Designing a minibinder against a Lethocerus venom protein

The target is venom protein family 3 protein 2 from Lethocerus distinctifemur, and the sequence here may cover only one domain of it. Every structure and outcome below is computed, and none has been measured.

Target sequence: MKYLVTILLLALAAQYSHQADCDAKGSHDSVWGTRHPTDKVIYEKRVKLDYKILRKQSVDVYFPPKGSFNDYVISRIEAYDQQSDGTGGCAFISNGGVGQTAVTFHLKTQRGEGLDFLIKIYAQK

Starting binder: DYNNPPYGNYRAYSMLQLYIVIILLKLLLKKVKNKELRKLLKKTIKQIKKYIKIRRRNFKKGKPPDYKAMIKTKKLIKKAVKMLLKEA

Predicted structure:
Amino acid sequence: MKYLVTILLLALAAQYSHQADCDAKGSHDSVWGTRHPTDKVIYEKRVKLDYKILRKQSVDVYFPPKGSFNDYVISRIEAYDQQSDGTGGCAFISNGGVGQTAVTFHLKTQRGEGLDFLIKIYAQK
Amino acid sequence: DYNNPPYGNYRAYSMLQLYIVIILLKLLLKKVKNKELRKLLKKTIKQIKKYIKIRRRNFKKGKPPDYKAMIKTKKLIKKAVKMLLKEA
């Protein structure tokens, strides 16, 4: 009786699939804008959060960083999810972006997972 | 090549799933008497623990996921569930 219930709980746990907000298999990469022949990488940052059991986490990333200045117009933004096994987080732009000189990223984990993004920003003046 | 696995649809078990599965497998190991099934449960627990270590190390070092360890772990868990259901 208890034995069978334990087997059924195991079967359920092994089949449970938690869906990410961006809901992509493999890597949850995001790209905004296009490459231009004269653009250059003006910013590159790797952002990592370790997992917290049972919790979703989020972090905001600001470009330009506090105390810095940027007057180049952003032409392309890339956020490459390094957790390519389907456990990676999701990257959103919450302010600014392509056509602006600033951008704010909102990065969200899946529940009980971390995140690891490589962010690249391209611009031309 | 870890970024482009040969399989189409894949997703690793979450860390929470892995810990829950270990707990349930350990509880079942206390009750199961079939010798071959006990071997499978022990092997599966060992593989899950190994996979957790690899996954944590790779995250900390910024290395890509180990898809072979992921797939081996998923296959063993599925096999253990299947064999336990047949025993019941």
């Amino acid at each position: 009786m208890k034995y069978l219930v334990t087997i059924l709980l195991l079967a359920l746990a092994a089949q449970y699939s938690h869906q990410a907000d961006c809901d992509a298999k493999g890597s949850h990469d995001s790209v905004w804008g296009t490459r231009h022949p004269t653009d250059k990488v003006i910013y590159e940052k790797r952002v990592k959060l370790d997992y917290k059991i049972l919790r979703k986490q989020s972090v905001d990333v600001y470009f330009p960083p506090k105390g810095s200045f940027n007057d180049y117009v952003i032409s392309r933004i890339e956020a490459y999810d390094q957790q390519s096994d389907g456990t990676g987080g999701c990257a959103f732009i919450s302010n600014g972006g392509v056509g602006q000189t600033a951008v704010t990223f909102h990065l969200k984990t899946q529940r009980g997972e971390g995140l690891d993004f490589l962010i690249k920003i391209y611009a031309q003046k | 090549d870890y970024n482009n696995p040969p399989y189409g649809n894949y997703r690793a078990y979450s860390m929470l799933q892995l810990y829950i599965v270990i707990i349930l497998l350990k509880l079942l190991l206390k009750k199961v008497k079939n010798k071959e099934l006990r071997k499978l449960l022990k092997k599966t627990i060992k593989q899950i623990k190994k996979y957790i270590k690899i996954r944590r190390r790779n995250f900390k070092k910024g290395k890509p996921p180990d898809y072979k360890a992921m797939i081996k772990t998923k296959k063993l868990i599925k096999k253990a569930v299947k064999m336990l259901l047949k025993e019941a």

The starting design is an 88-residue minibinder with three helices. Its first and third helices lie against the target's hydrophobic N-terminal stretch, while the loop leading into the first helix hydrogen-bonds around target Asp85 and Gly86. The second helix meets target residues Lys48 to Tyr51 and forms salt bridges with target Asp50 and Glu113. Each mutant is made from, and compared with, the best design so far, called the reference.

Mutant 1 puts phenylalanine in place of Asn3, tyrosine in place of Asn9 and lysine in place of Phe59. Asn3 grazes target Ser84, Asn9 hydrogen-bonds to target Lys25, and Phe59 rests against target Lys48, Leu49, Asp50 and Gln83. The mutant ranks lower, with no reliable binding pose. Trading a broad ring for a positive charge beside target Lys48 may hurt, though the three mutations cannot be separated.

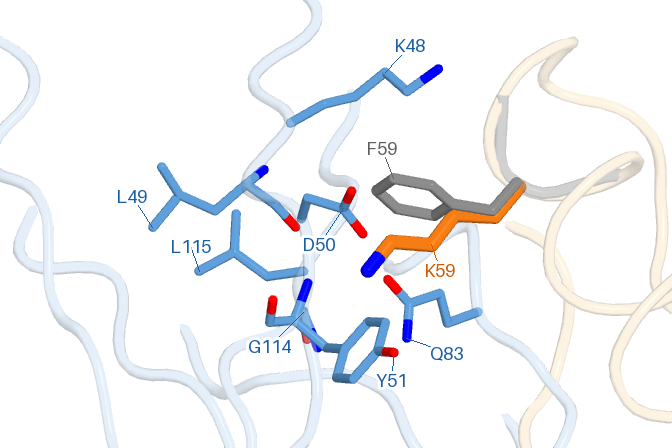
Lysine in place of Phe59, overlaid on the reference pose near target Lys48, Asp50 and Gln83, with the old side chain gray, the new one orange and target residues blue. Here and below, any dashes link polar atoms that lie close in one sampled model; the discussion ignores those that don't recur across predictions.

Mutant 2 has histidine in place of Tyr13, threonine in place of Phe59 and alanine in place of Val81. Tyr13 hydrogen-bonds to the backbone of target Ala14, Phe59 covers the patch around target Lys48, and Val81 touches target Leu10 and Ala11. It underperforms badly in silico, and its placement is uncertain. All three side chains shrink, which probably strips packing from several places at once.

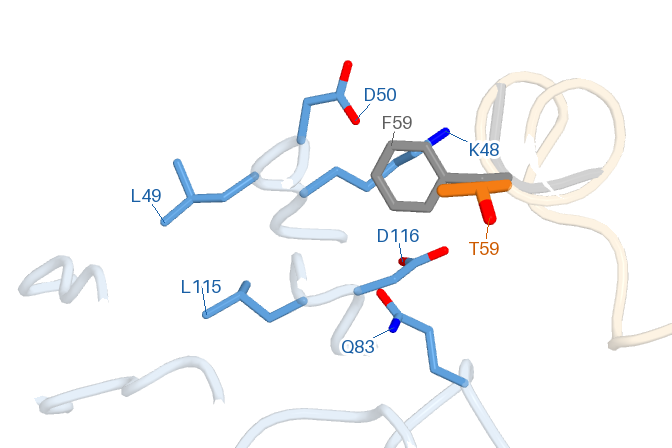
Threonine in place of Phe59, overlaid near target Lys48, Leu49 and Gln83.

Mutant 3 brings tyrosine in place of Asn3, at the edge of target Ser84, and histidine in place of Arg11, which hydrogen-bonds to target Gln110 and the Gly86 backbone. This pair ranks lower and yields no dependable pose. Histidine is shorter than arginine and mostly uncharged, so it may be unable to bridge those two partners.

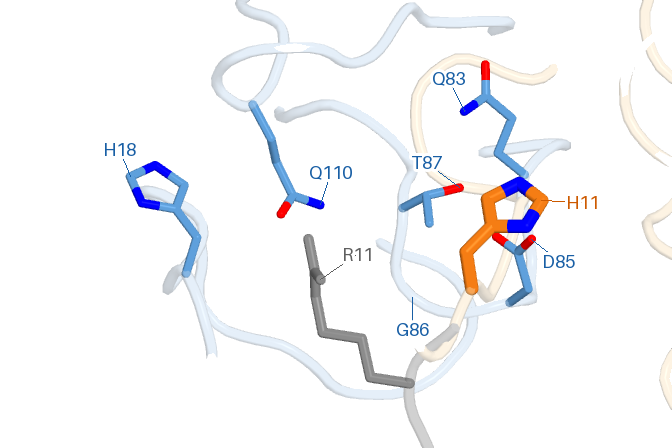
Histidine in place of Arg11, overlaid near target Gly86 and Gln110.

Mutant 4 uses serine in place of Phe59, the ring beside target Leu49, and leucine in place of Ile77, which only brushes target Ala14. It underperforms the reference in silico, without a well-defined pose. The leucine is a modest change, so the likelier cause is that tiny serine leaves the ring's footprint bare.

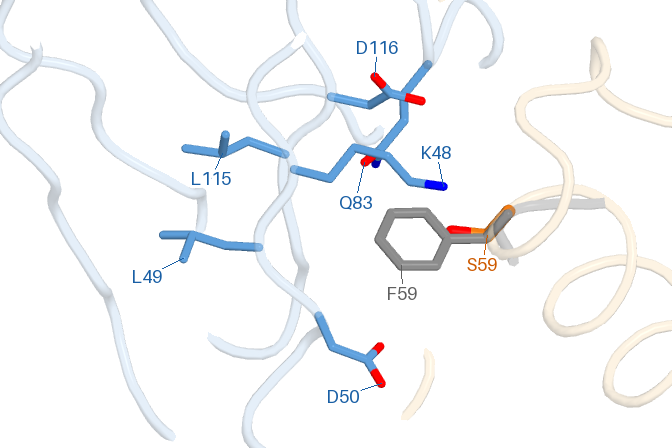
Serine in place of Phe59, overlaid near target Lys48, Leu49 and Asp50.

Mutant 5 carries glycine in place of Tyr2, which has no lasting target contact, and asparagine in place of Gly62, whose backbone hydrogen-bonds to target Arg46. It ranks higher and becomes the reference. Asn62 lies against target Arg46 and hydrogen-bonds to target Lys48, while Gly2 stays clear of the interface. Elsewhere, Arg11 picks up target Gln19 and Asn9 loses its bond to target Lys25. A small amide plausibly suits the two basic neighbours, although the glycine may contribute too.

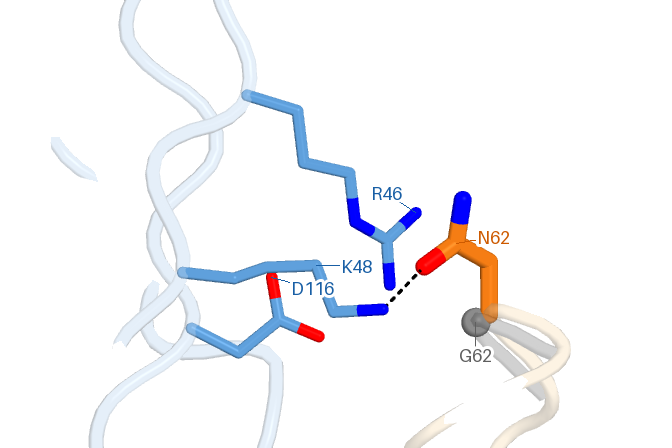
Asparagine in place of Gly62, with target Arg46, Lys48 and Asp116.

Mutant 6 sets alanine in place of Pro6, which makes no regular target contact, and glutamate in place of Gln17, which hydrogen-bonds to the backbone of target Ala13 and Tyr16. The result ranks far lower. Glu17 only skims target Ala13 and Ser17, and Arg11 leaves target Gln19. Glutamine's amide can donate hydrogen bonds to backbone carbonyls and charged glutamate cannot, which probably explains the missing bonds.

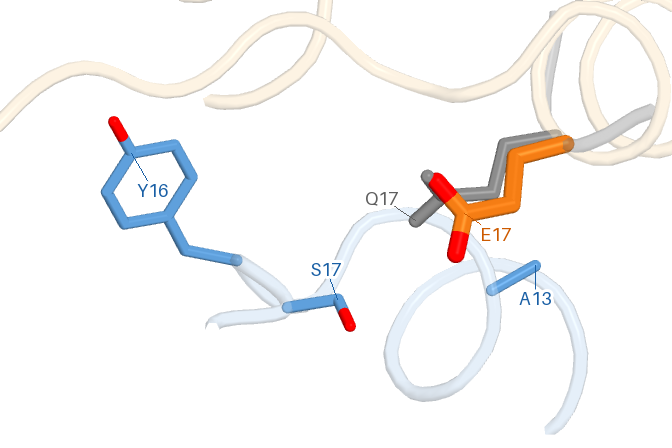
Glutamate in place of Gln17, with target Ala13, Tyr16 and Ser17.

Mutant 7 has tryptophan in place of Pro65, which sits against target Asp85, and isoleucine in place of Leu85, which touches target Ile7. In silico it underperforms by a wide margin, and no convincing pose emerges. Replacing a compact, rigid proline with a bulky ring may reshape the binder's loop, and isoleucine's branching may fit the helix less well.

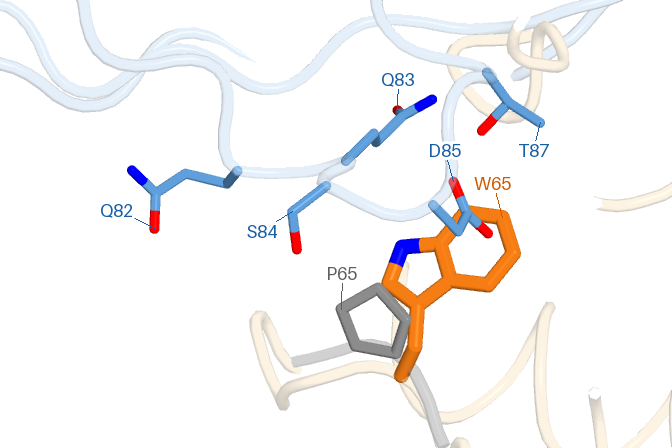
Tryptophan in place of Pro65, overlaid near target Ser84 and Asp85.

Mutant 8 introduces lysine in place of Arg56 and histidine in place of Phe59. Arg56 forms a salt bridge with target Asp50 and leans on target Tyr51, while Phe59 now packs against target Lys48 and Asp50. The mutant ranks much lower and cannot be placed with confidence. Both swaps look conservative, but lysine lacks arginine's flat, multiply bonding tip, and histidine is smaller and more polar than phenylalanine. Either difference could matter.

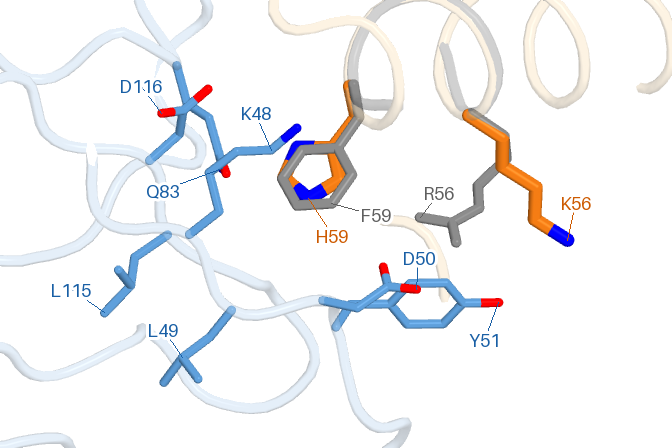
Lysine in place of Arg56 and histidine in place of Phe59, overlaid near target Lys48, Asp50 and Tyr51.

Mutant 9 puts leucine in place of Tyr19, which touches target Ile53, and tryptophan in place of Phe59, over target Lys48 and Asp50. It outperforms the reference in silico, and both mutations carry forward. Trp59 keeps the backbone hydrogen bond to target Lys48, extends its packing to target Leu49 and Gln83, and hydrogen-bonds to that glutamine. Leu19 makes no consistent contact, and Arg11 and Met15 lose links to target Gln19 and Glu113, respectively. The gain probably comes from the larger ring and its donor nitrogen.

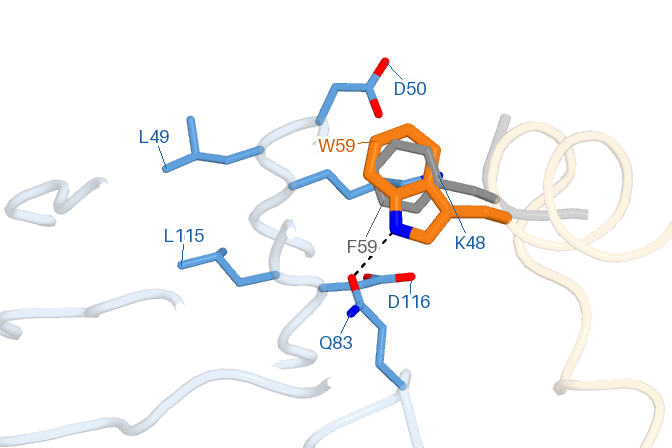
Tryptophan in place of Phe59, with target Lys48, Leu49, Asp50 and Gln83.

Mutant 10 combines aspartate in place of Met15, methionine in place of Arg55 and valine in place of Arg56. Met15 packs against target Tyr51, and the arginines pair with target Glu113 and Asp50, respectively. Its rank drops sharply, and the pose is unresolved. Removing both salt-bridging side chains while adding a negative charge probably makes a poor match for this acidic surface.

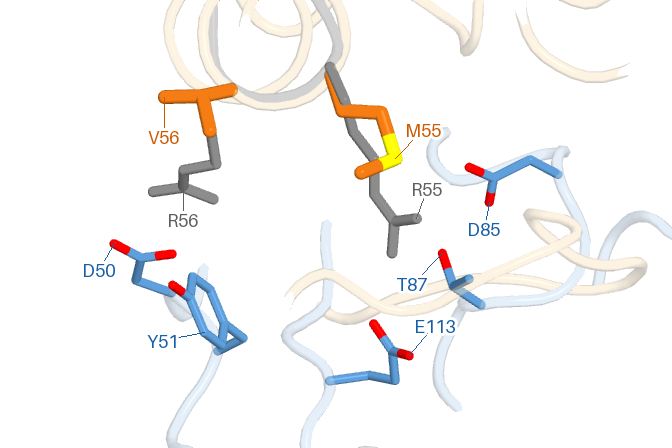
Methionine in place of Arg55 and valine in place of Arg56, overlaid near target Asp50, Tyr51 and Glu113.

Mutant 11 has tyrosine in place of Asn9, now barely reaching target Lys25, and phenylalanine in place of Trp59, which spans target Lys48 to Asp50 and bonds to target Gln83. It ranks lower. Tyr9 finds no stable partner, and Phe59 keeps target Lys48 and Asp50 but loses Leu49 and Gln83. This supports the case for tryptophan, though the accompanying tyrosine prevents a clean comparison.

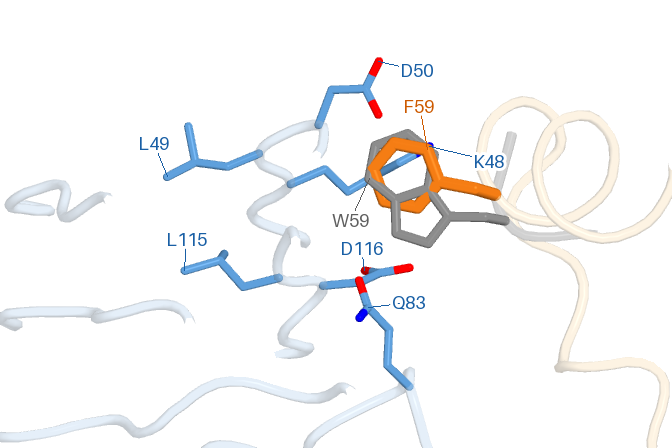
Phenylalanine in place of Trp59, with target Lys48, Leu49, Asp50 and Gln83.

Mutant 12 takes tyrosine in place of Arg11, the partner of target Gly86 and Gln110, and isoleucine in place of Leu85, next to target Ile7. It heavily underperforms in silico, with no trustworthy pose. A stiff, neutral ring probably cannot reproduce arginine's hydrogen bonds. The isoleucine also appears in mutant 7, however, and may share responsibility.

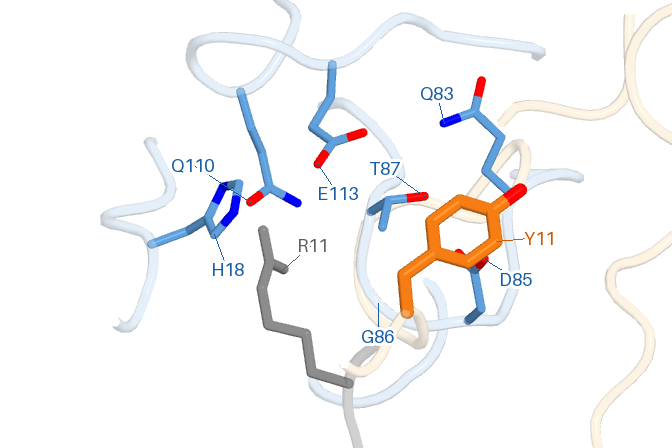
Tyrosine in place of Arg11, overlaid near target Gly86, Gln110 and Glu113.

Mutant 13 places tryptophan at both Met15 and Leu84, with phenylalanine in place of Leu85. Met15 touches target Tyr51, and both leucines touch target Ile7. The mutant ranks higher and takes over as the reference, in a shifted pose. Trp15 keeps target Tyr51 and adds a hydrogen bond to target Glu113. Trp84 lies on target Met1, Lys2 and Val5, and Phe85 on target Val5 and Leu9. Gln17 trades a backbone bond with target Tyr16 for one with Leu12, and Tyr13 lets go of target Ala14. Larger rings seem to cover the target's hydrophobic helix more fully, but no single mutation can take the credit.

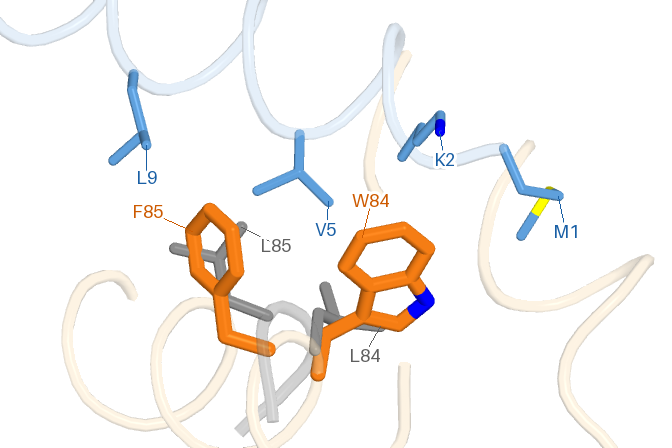
Tryptophan in place of Leu84 and phenylalanine in place of Leu85, with the old binder overlaid on the new pose beside target Met1, Lys2, Val5 and Leu9.

Mutant 14 has tryptophan in place of the binder's own Tyr51, which grazes target Asp85, and asparagine in place of Pro65, which rests on target Ser84 and Asp85. It ranks far lower and has no clear pose. As in mutant 7, losing proline may loosen the loop, although the added bulk at binder position 51 could also interfere.

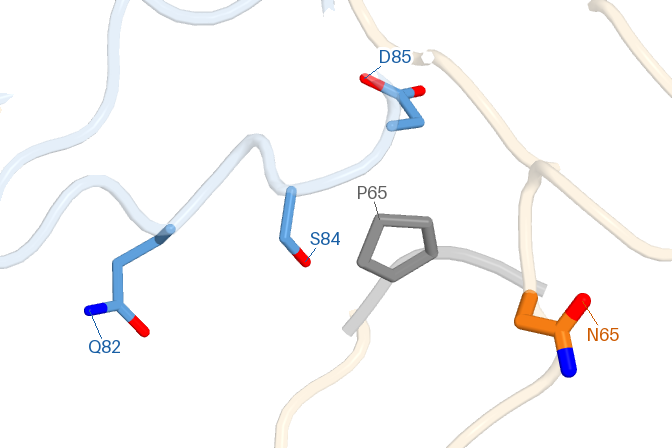
Asparagine in place of Pro65, overlaid near target Gln82, Ser84 and Asp85.

Mutant 15 uses tyrosine in place of Asn62, which contacts target Arg46 and Lys48, and leucine in place of Ile77, which now packs against target Leu12. A steep fall in rank follows, and the binder's position is uncertain. Tyrosine may be too large for a spot that accepts glycine and asparagine, or leucine may fit the target helix less snugly.

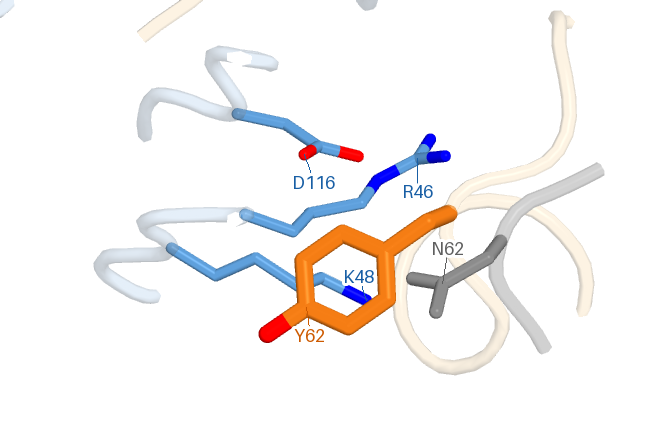
Tyrosine in place of Asn62, overlaid near target Arg46, Lys48 and Asp116.

Mutant 16 brings glutamate in place of Lys31, methionine in place of Lys60 and leucine in place of Met70. Lys31 touches target Met1, while the other two merely brush target Lys48 and Asp85, respectively. It underperforms severely in silico. The new side chains keep the same contacts, so these do not explain the result. The pose does shift: Gln17 and Leu28 gain packing on the target helix, but Asn9 loses target Lys25, and Tyr10 loses target Ser84 and Asp85.

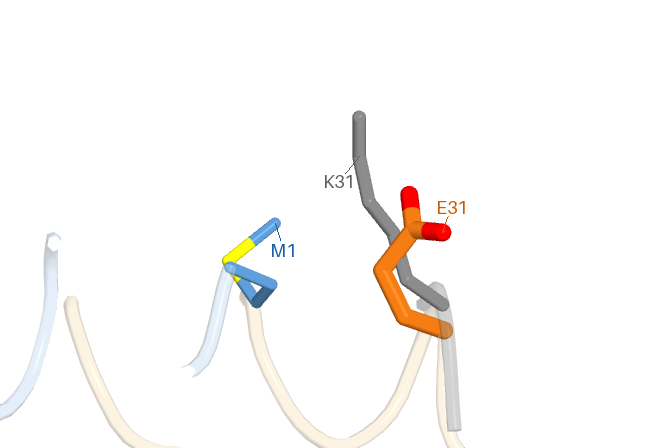
Glutamate in place of Lys31, with target Met1.

Mutant 17 sets leucine in place of Asn9, which is back against target Lys25, and glutamine in place of Arg11, which now has a salt bridge to target Glu113 alongside its bonds to Gly86 and Gln110. This one ranks much lower. Leu9 has no persistent contact, and Gln11 only grazes target His18, Lys25 and Asp85. Asn4 gains target Ser27, but Tyr10 loses target Ser84 and Asp85, and Pro65 loses target Ser84. Arginine's reach and charge probably help hold this whole region in position.

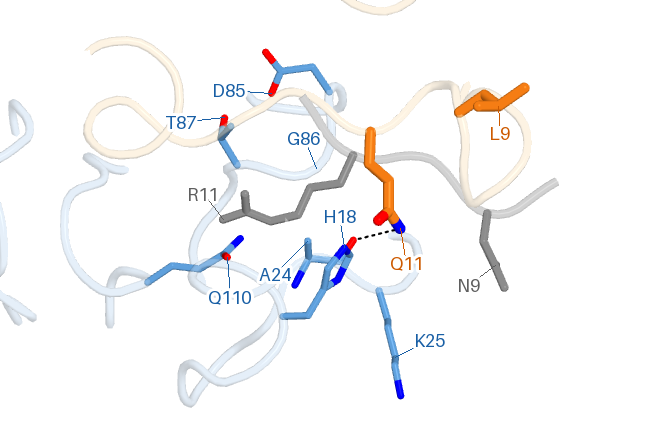
Leucine in place of Asn9 and glutamine in place of Arg11, with target Lys25, Asp85, Gly86 and Gln110.

Mutant 18 has glycine in place of Arg11, which ties into target Gly86, Gln110 and Glu113, and glutamine in place of Trp59, which covers target Lys48 to Asp50 and Gln83. It greatly underperforms in silico, with no credible pose. Glycine has no side chain, and glutamine offers hydrogen bonds without a broad ring, so two anchors are probably lost together.

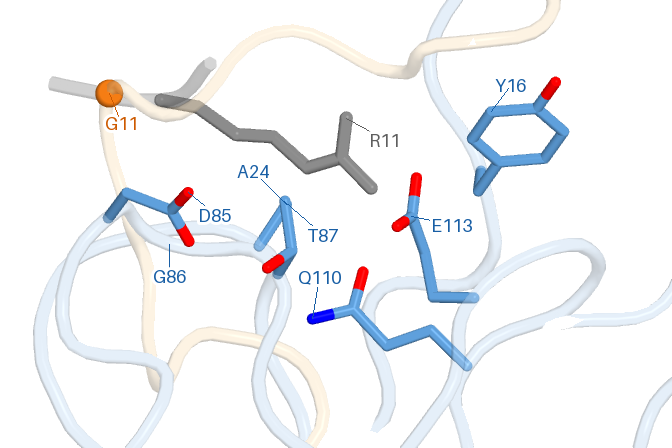
Glycine in place of Arg11, overlaid near target Gly86, Gln110 and Glu113.

The best design overall is mutant 13, which ranks far higher than the start and has a confidently predicted interface. It carries Gly2, Trp15, Leu19, Trp59, Asn62, Trp84 and Phe85.

Final binder: DGNNPPYGNYRAYSWLQLLIVIILLKLLLKKVKNKELRKLLKKTIKQIKKYIKIRRRNWKKNKPPDYKAMIKTKKLIKKAVKMWFKEA

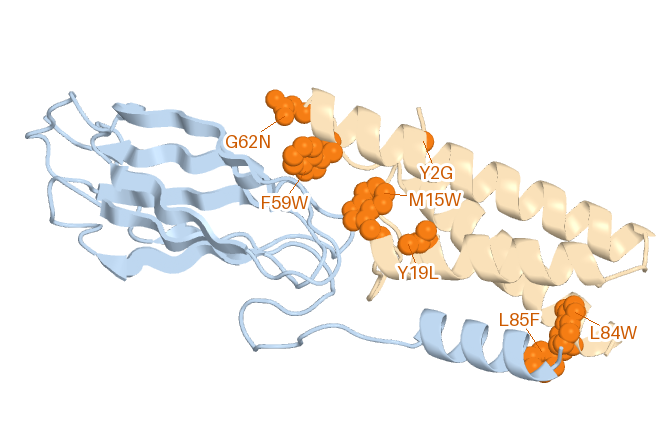
The final complex, with the target pale blue, the binder pale orange and the side chains that differ from the start as orange spheres.

The predictions favor a binder that pairs large aromatic side chains with well-placed polar ones, though every mutation here comes with at least one other. Binder position 59 does best with tryptophan, which covers target Lys48, Leu49 and Asp50 and bonds to target Gln83. Tryptophan at 15 suits target Tyr51 and Glu113, while tryptophan at 84 and phenylalanine at 85 suit the target's hydrophobic N-terminal helix.

On the polar side, the models favor keeping Arg11 for target Gly86, Gln110 and Glu113, and Arg55 and Arg56 for target Glu113 and Asp50. They also favor a hydrogen-bond donor such as glutamine at 17, a small amide at 62 beside target Arg46 and Lys48, and proline at 65 against target Ser84 and Asp85. The changes to avoid, on these predictions, are smaller or more polar residues at 59, replacing those arginines or Pro65, a bulky ring at 62, and negative charge at 15 or 17.